Our target was a pectinesterase inhibitor domain-containing protein from Arabidopsis thaliana.

Target sequence: MAVNTSFCYEFMKSIPQIATLDIYDLTKFLINYDFQITLDLTKHFQSLTNNTTDRSSKDSYKLCLDLFSLIDPLETALKALAANDYDTLNTNIGVMSQYAEECGSELSSIIKPISKLSKGVSIVENVSDIVLVISECFLRKKKIRCKKSLPKSIIMN

Starting nanobody, numbered sequentially along the chain: DVQLVESGGGLVQPGGSLRLSCAASGRTFDIFAMGWFRQAPGKEREFVVAIYNKGITRDAVSLEGRFTISRDNAKNTVYLQINSLRPEDTAVYYCASRGLGSGKSIRDPSSYNYWGQGTLVTVSS

Computed backbone of the complex, before any changes:
Amino acid sequence: MAVNTSFCYEFMKSIPQIATLDIYDLTKFLINYDFQITLDLTKHFQSLTNNTTDRSSKDSYKLCLDLFSLIDPLETALKALAANDYDTLNTNIGVMSQYAEECGSELSSIIKPISKLSKGVSIVENVSDIVLVISECFLRKKKIRCKKSLPKSIIMN
Amino acid sequence: DVQLVESGGGLVQPGGSLRLSCAASGRTFDIFAMGWFRQAPGKEREFVVAIYNKGITRDAVSLEGRFTISRDNAKNTVYLQINSLRPEDTAVYYCASRGLGSGKSIRDPSSYNYWGQGTLVTVSS
């Protein structure tokens, strides 16, 4: 379980309201943030799938579209958080992280890359990884792999 | 751990069809996706088709839709249907599975954790 600490610090710093959230509300905020980015990405991937004529690139955009159109993991994660079911939370957020990694890999093989899409996909991946760390380290209170630092407001609950 | 056993390979005539099976056992609830790859003599292992646990499928564009994957969840088995067989389809066909955490493309063989032994398909004239 690893998170990009540089991303985590800069992302948390860029959203001032995070500093006032306890761990539960922070986790909920981050899952909803993934949801909003995923909706934006889906719109872009749908447009690219419709308007791309190169079959290889079209297939890669279609895969990203199909993966991010599966919002069931995010919905399940929110329900699991509300039920204090952290095993289900971890599994479903892990699926989102993997979808983002797979889409990112597809995008990196496209001859004409679109950096804005790659950045959005990377955001979903990194935010999902932060939720995994929070779930393991703070919600389940298991400390064995919690070596990455998080903002002090997260630690205080 | 996951164990994968392919079956159904053999000698077939051009234009024919063949159905390969891959039975999964062990920790099958950890499977996120399953795929078929093939390796022709003197060539690298290439992606054929895959299915995610949620049913999304992807096939190699170069194979022109002749290869179809399906899954029987009750039997923990995936199938590869090969239609309009050509001599260039002669290869060892491998079943593979992957769990969470790979992060690489479903088309990348390095993203797969477990592999079967392979089954030989020979297309003769």

Every structure and binding effect here was computed rather than measured.

## Candidate 1

We began in the binder's CDR3 loop, with phenylalanine in place of Lys104 and glutamate in place of Arg107. The lysine only grazed the target, while the arginine formed salt bridges with target Asp59 and Glu106.

Should the binder carry both edits, the prediction ran, its affinity would fall sharply. No reliable pose emerged. Reversing a charge beside acidic residues probably hurt, though neither edit was tested alone.

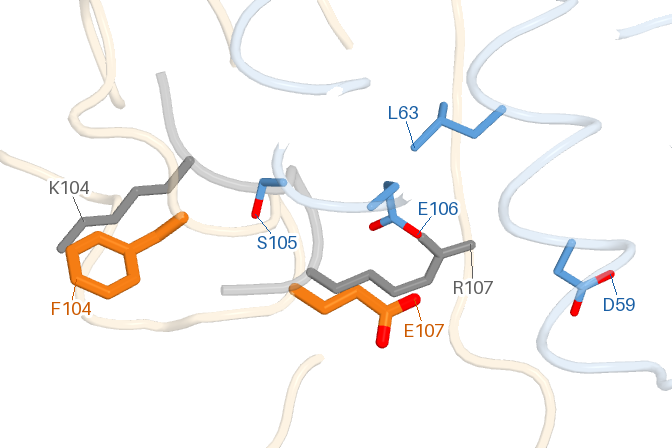
Glutamate in place of Arg107 and phenylalanine in place of Lys104, old side chains gray and new orange, with target Asp59, Leu63, Ser105 and Glu106 in blue. Only one of the repeated predictions is pictured each time, with dashes for its possible hydrogen bonds; a bond that most other predictions lack is treated as absent in the text.

## Candidate 2

Glutamate in place of Arg107 returned, now with lysine in place of Arg58. That CDR2 arginine paired with target Asp66, hydrogen-bonded to the Lys62 backbone, and lay against Lys62 and Leu63.

When these went into the binder, predicted affinity fell. Lys58 kept only the Leu63 contact. Binder Glu107 sat near target Glu106, and the binder's own Asp59 near the target's Asp59, suggesting repulsion where there had been attraction.

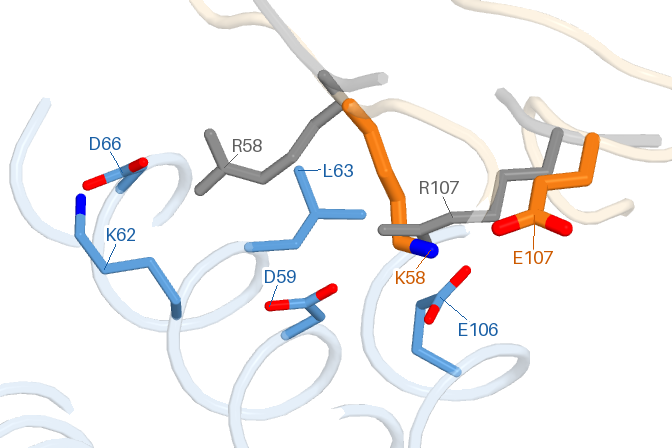
Lysine in place of Arg58 and glutamate in place of Arg107, with target Asp59, Leu63, Asp66 and Glu106.

## Candidate 3

Next came serine in place of Leu100, which rested on target Val95 and Gln98, and leucine in place of Gly103, which skimmed the same helix.

The modelled complex was likely far looser than with the running best, and its pose was uncertain. Lost hydrophobic contact, added bulk or both could have been responsible.

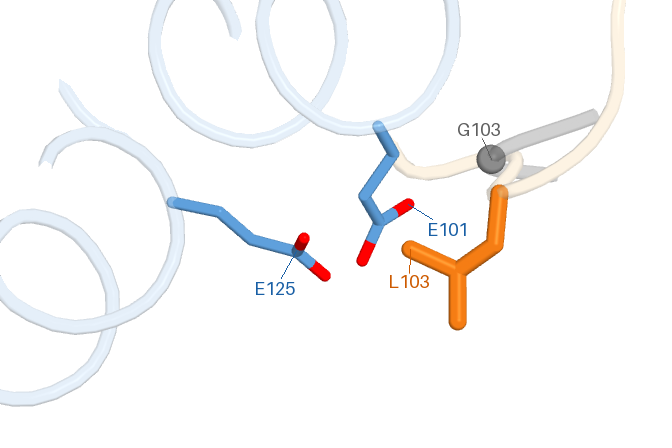
Leucine in place of Gly103, laid onto the earlier design's pose, with target Glu101 and Glu125.

## Candidate 4

This candidate had leucine in place of Gly99, which brushed target Gln98, and asparagine in place of binder Ser105, which hydrogen-bonded to target Glu106.

Should the binder carry this pair, its affinity was expected to rise greatly, and it became the running best. Leu99 found no lasting partner, while Asn105 hydrogen-bonded to target Ser105 and, through its backbone, to Glu102. Elsewhere, binder Phe32 reached Glu102, and binder Asn53 and Gly103 gained hydrogen bonds to target Tyr99 and Gln98, respectively. Perhaps the loop sat better as a whole, but we could not credit either edit alone.

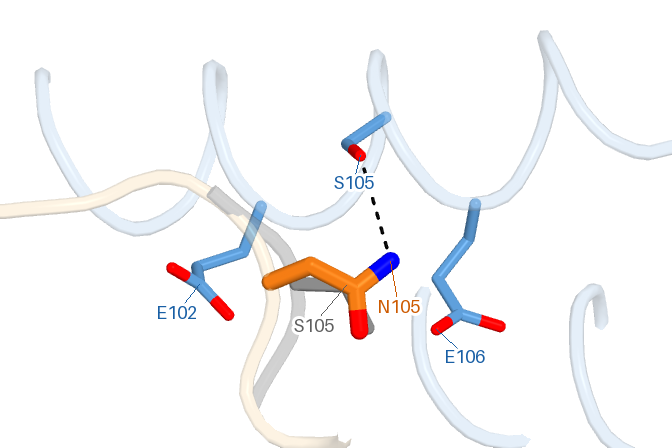
Asparagine in place of binder Ser105, with target Glu102, Ser105 and Glu106.

## Candidate 5

Then came serine in place of Lys104, which now leaned on target Glu101.

When serine went in, computed affinity held about steady, and the edit was not kept. Serine still touched Glu101, so the lysine's length and charge seemed dispensable. Binder Asn53 lost its bond to target Tyr99 without evident cost.

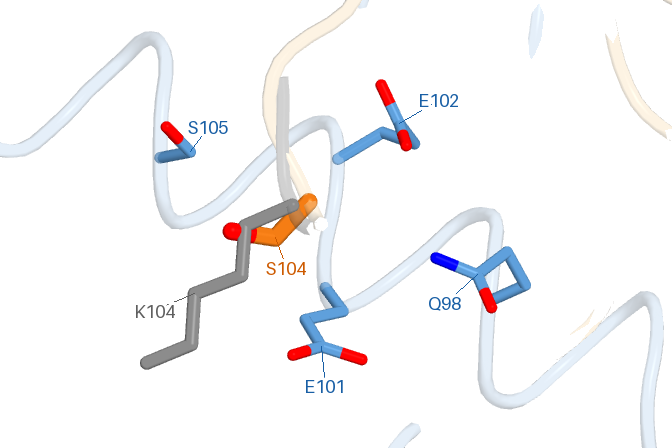
Serine in place of Lys104, with target Gln98, Glu101, Glu102 and Ser105.

## Candidate 6

Next door, we had isoleucine in place of Gly103, whose backbone hydrogen-bonded to target Gln98.

This complex was predicted to be much looser than with the running best. Isoleucine hardly reached Gln98, and binder Asn105 lost its backbone bond to target Glu102. A branched side chain probably disturbed a loop shape that glycine allowed.

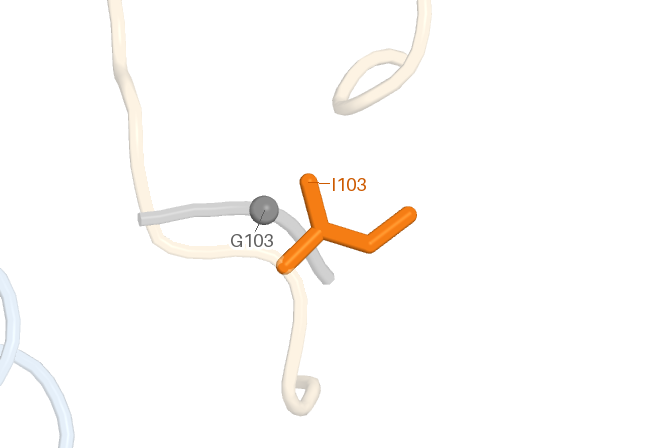
Isoleucine in place of Gly103.

## Candidate 7

What about serine in place of Gly101? This glycine also bonded to target Gln98 through its backbone.

Should the binder carry that serine, its modelled affinity would drop steeply. No dependable pose remained to show why. Serine is small, so the position may have needed glycine's backbone freedom.

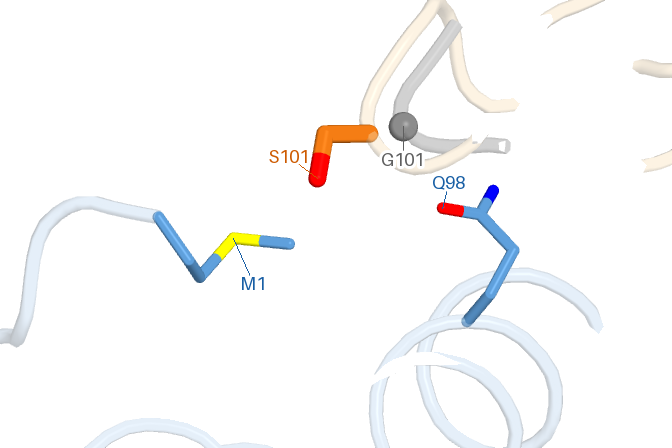
Serine in place of Gly101, with target Met1 and Gln98.

## Candidate 8

Here we had proline in place of Leu100, which covered target Gly94, Val95 and Gln98.

When proline went in, predicted affinity fell a long way, and the binder could not be placed with confidence. Like the earlier serine, proline lacks leucine's hydrophobic reach, and its ring may also have distorted the loop.

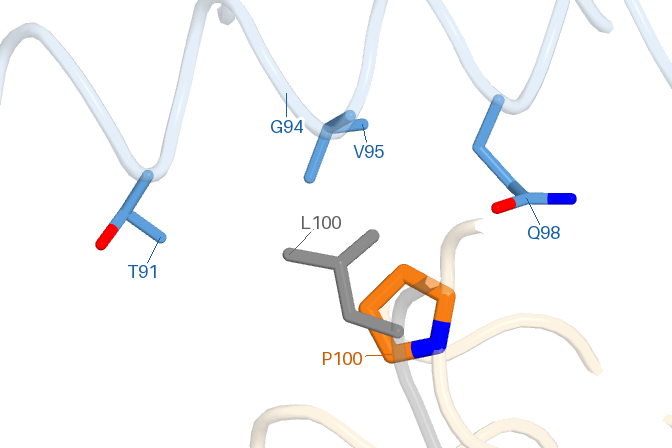
Proline in place of Leu100, laid onto the earlier design's pose, with target Thr91, Gly94, Val95 and Gln98.

## Candidate 9

We revisited a backbone partner of target Gln98, with isoleucine in place of Gly101.

The computed complex was likely far looser than with the running best, and had no trustworthy pose. A small polar residue and a bulky hydrophobic one had fared alike, suggesting that losing glycine itself was the trouble.

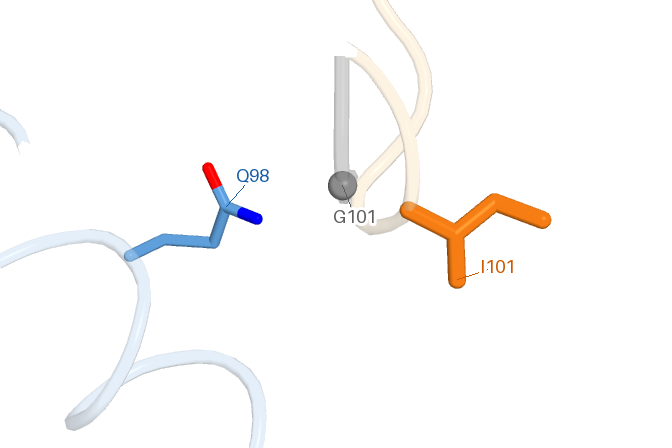
Isoleucine in place of Gly101, with target Gln98.

## Candidate 10

This one combined tyrosine in place of Ile56 with methionine in place of Ser102. The isoleucine nestled against target Asp66, Leu67 and Leu70, while the serine scarcely met Gln98.

Should the binder carry both, its affinity was predicted to plunge. The pose was unresolved, so crowding by either larger side chain remained a guess.

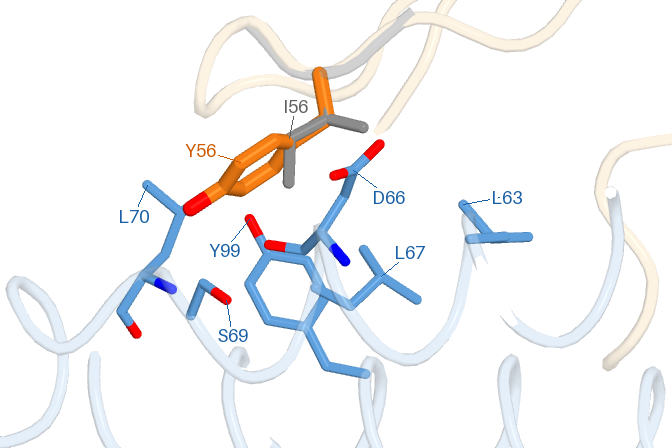
Tyrosine in place of Ile56, laid onto the earlier design's pose, with target Asp66, Leu67 and Leu70.

## Candidate 11

In CDR2 came tryptophan in place of Tyr52 and histidine in place of Arg58. The tyrosine contacted target Leu63, Leu67 and Glu102, hydrogen-bonding to the last. The arginine now paired with target Asp59 and touched Leu63.

When both went in, modelled affinity fell sharply. Tryptophan kept the leucines but traded Glu102 for target Tyr99, and histidine reduced the salt bridge to a hydrogen bond. Binder Phe32, Leu100 and Asn105 also lost contacts. The larger ring may have unseated its neighbours, and losing the charge could have compounded that.

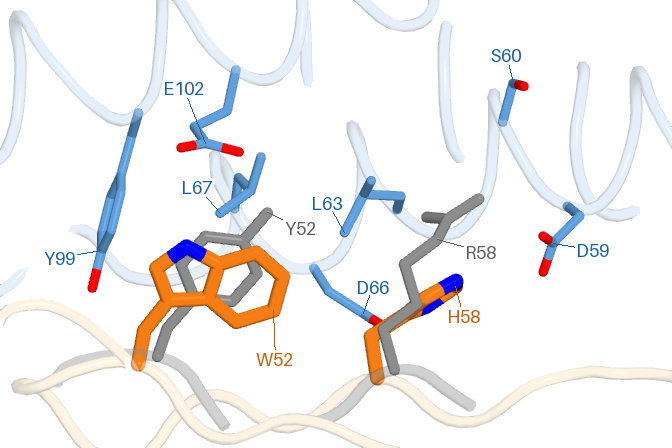
Tryptophan in place of Tyr52 and histidine in place of Arg58, with target Asp59, Leu63, Leu67, Tyr99 and Glu102.

## Candidate 12

Then we had glycine in place of Arg58, the partner of target Asp59 and Leu63, and leucine in place of Asn105, which bonded to target Glu102 and Ser105.

The predicted complex was likely looser than with the running best. Glycine made no stable contact, while leucine lay against target Ser105, Glu106 and Ser109. The binder shifted, bringing its Tyr52 and Lys54 onto target Tyr99 as its Phe32 lost contacts. The new packing apparently could not replace the lost polar bonds.

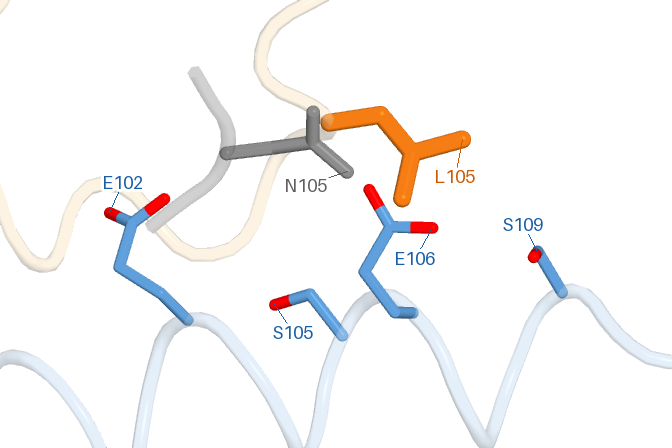
Leucine in place of Asn105, with target Glu102, Ser105, Glu106 and Ser109.

## Candidate 13

Phenylalanine in place of Tyr52 removed just a hydroxyl. Tyrosine had touched target Leu63, Leu67 and Glu102, with a hydrogen bond to that glutamate.

Should the binder carry this edit, its computed affinity would rise, and so we had a new running best. The ring kept its neighbours without the hydrogen bond. Target Gln98 gained a bond from binder Arg98 but lost those from Gly101 and Gly103. Perhaps, beside the leucines, the hydroxyl's bond had not repaid the cost of shedding water.

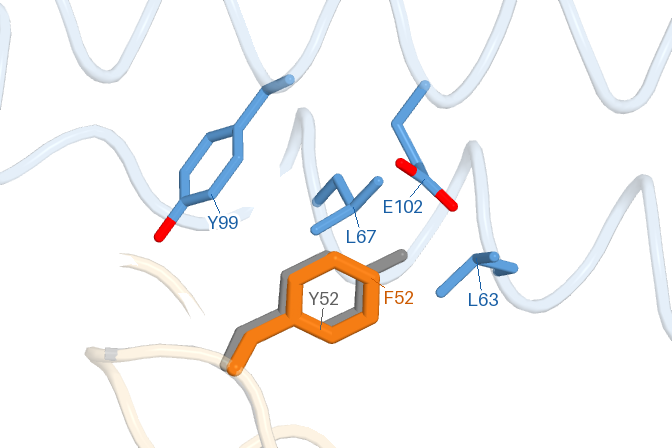
Phenylalanine in place of Tyr52, with target Leu63, Leu67, Tyr99 and Glu102.

## Candidate 14

Next were alanine in place of Ser102, which grazed target Gln98, and glycine in place of Lys104, which rested on target Glu101.

When these went in, predicted affinity hardly moved, and the running best stayed. Both new residues touched the target only lightly. Binder Gly101 and Asn105 gained hydrogen bonds while Arg98 lost one. Neither replaced side chain seemed to carry much load.

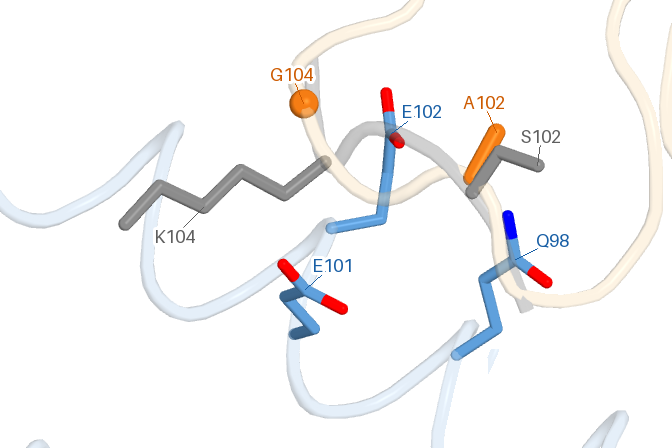
Glycine in place of Lys104 and alanine in place of Ser102, with target Gln98, Glu101 and Glu102.

## Candidate 15

Back in CDR2, we had aspartate in place of Asn53, which hydrogen-bonded to target Tyr99, and arginine in place of Lys54, which lay on target Leu70.

This complex was predicted to be tighter than with the running best, and both edits were carried forward. Aspartate kept the Tyr99 bond and added packing there. Arginine kept Leu70, reached target Pro73, formed a salt bridge with Asp72 and hydrogen-bonded to Asn92. Its broad, charged tip plausibly helped by engaging several partners, although the edits were never separated.

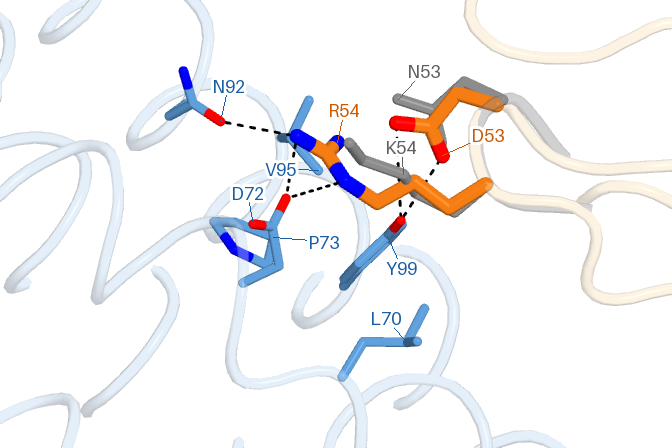
Arginine in place of Lys54 and aspartate in place of Asn53, with target Leu70, Asp72, Pro73, Asn92 and Tyr99.

## Candidate 16

Phenylalanine in place of Lys104 returned, alongside aspartate in place of Asn105. The lysine now only skimmed the target, and the asparagine touched and hydrogen-bonded to target Ser105.

Should the binder carry these, its affinity was expected to hold steady, and neither was kept. Phe104 lay on target Glu101. Asp105 kept the Ser105 contacts and made a backbone bond to target Glu102, but brought a like charge near it. Binder Arg58 traded target Asp59 for Glu106. Gains and losses may have cancelled.

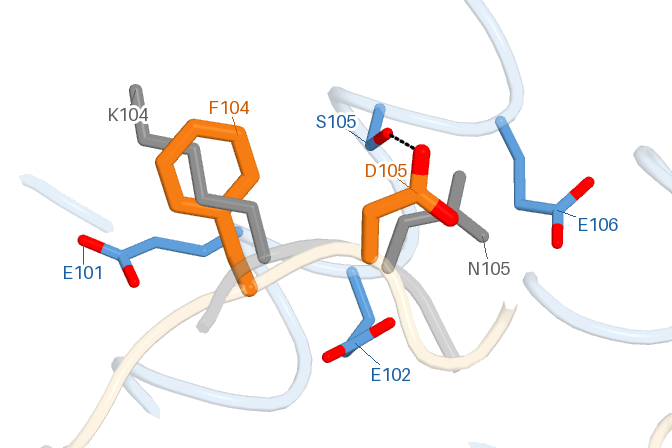
Aspartate in place of Asn105 and phenylalanine in place of Lys104, with target Glu101, Glu102, Ser105 and Glu106.

## Candidate 17

Here came leucine in place of Ile56, which contacted target Asp66, Leu67 and Leu70, and alanine in place of Ile106, which met target Glu102 through packing and a backbone hydrogen bond.

When both went in, modelled affinity was about the same, leaving the running best unchanged. Leucine kept the same partners, and alanine kept the backbone bond, which perhaps mattered more than the lost packing.

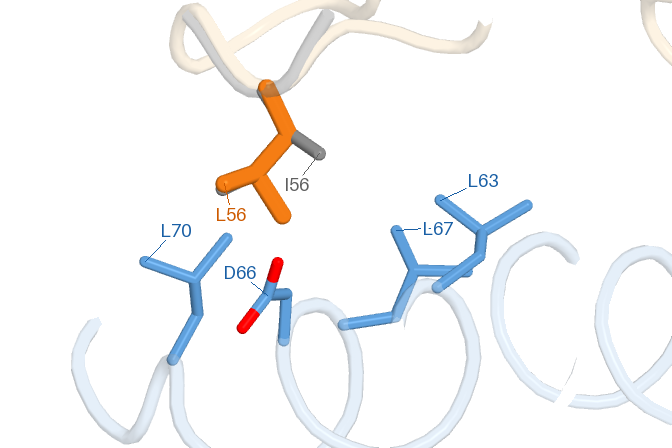
Leucine in place of Ile56, with target Leu63, Asp66, Leu67 and Leu70.

## What the predictions favored

The overall best was candidate 15, carrying Phe52, Asp53, Arg54, Leu99 and Asn105. It was predicted to bind far better than the starting nanobody, with a confidently modelled interface.

Final sequence: DVQLVESGGGLVQPGGSLRLSCAASGRTFDIFAMGWFRQAPGKEREFVVAIFDRGITRDAVSLEGRFTISRDNAKNTVYLQINSLRPEDTAVYYCASRLLGSGKNIRDPSSYNYWGQGTLVTVSS

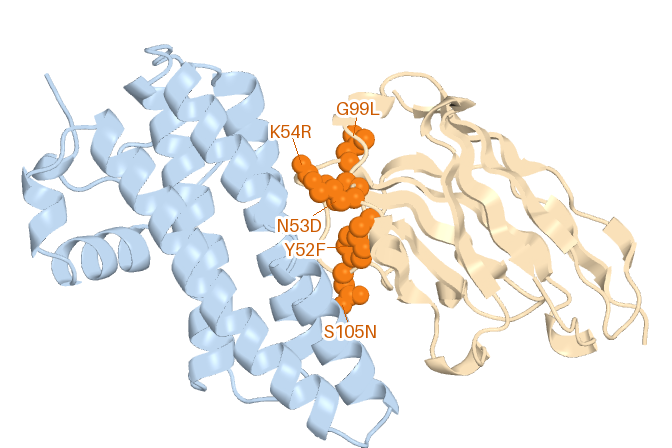
The whole final complex, target pale blue and binder pale orange, with side chains that differ from the start as orange spheres.

So what did this target want? The predictions favored binder arginines facing its acids: Arg54 at Asp72, Arg58 at Asp59 and Asp66, and Arg107 at Asp59 and Glu106. Over target Leu63, Leu67 and Leu70, they favored moderately sized hydrophobic residues, phenylalanine at binder position 52 and isoleucine or leucine at 56. Binder Phe32 and Asp53 met target Tyr99.

In CDR3, they favored Leu100 against target Val95 and Gln98, glycines at 101 and 103, and Leu99 together with a hydrogen-bonding residue such as asparagine at 105, while Arg98 paired with target Glu102. Binder positions 102, 104 and 106 tolerated smaller side chains.

The predictions argued most directly against replacing either glycine or putting proline at 100. From paired edits, and so less certainly, they also discouraged an acid at 107, losing Arg58, and oversized aromatic residues at 52 or 56.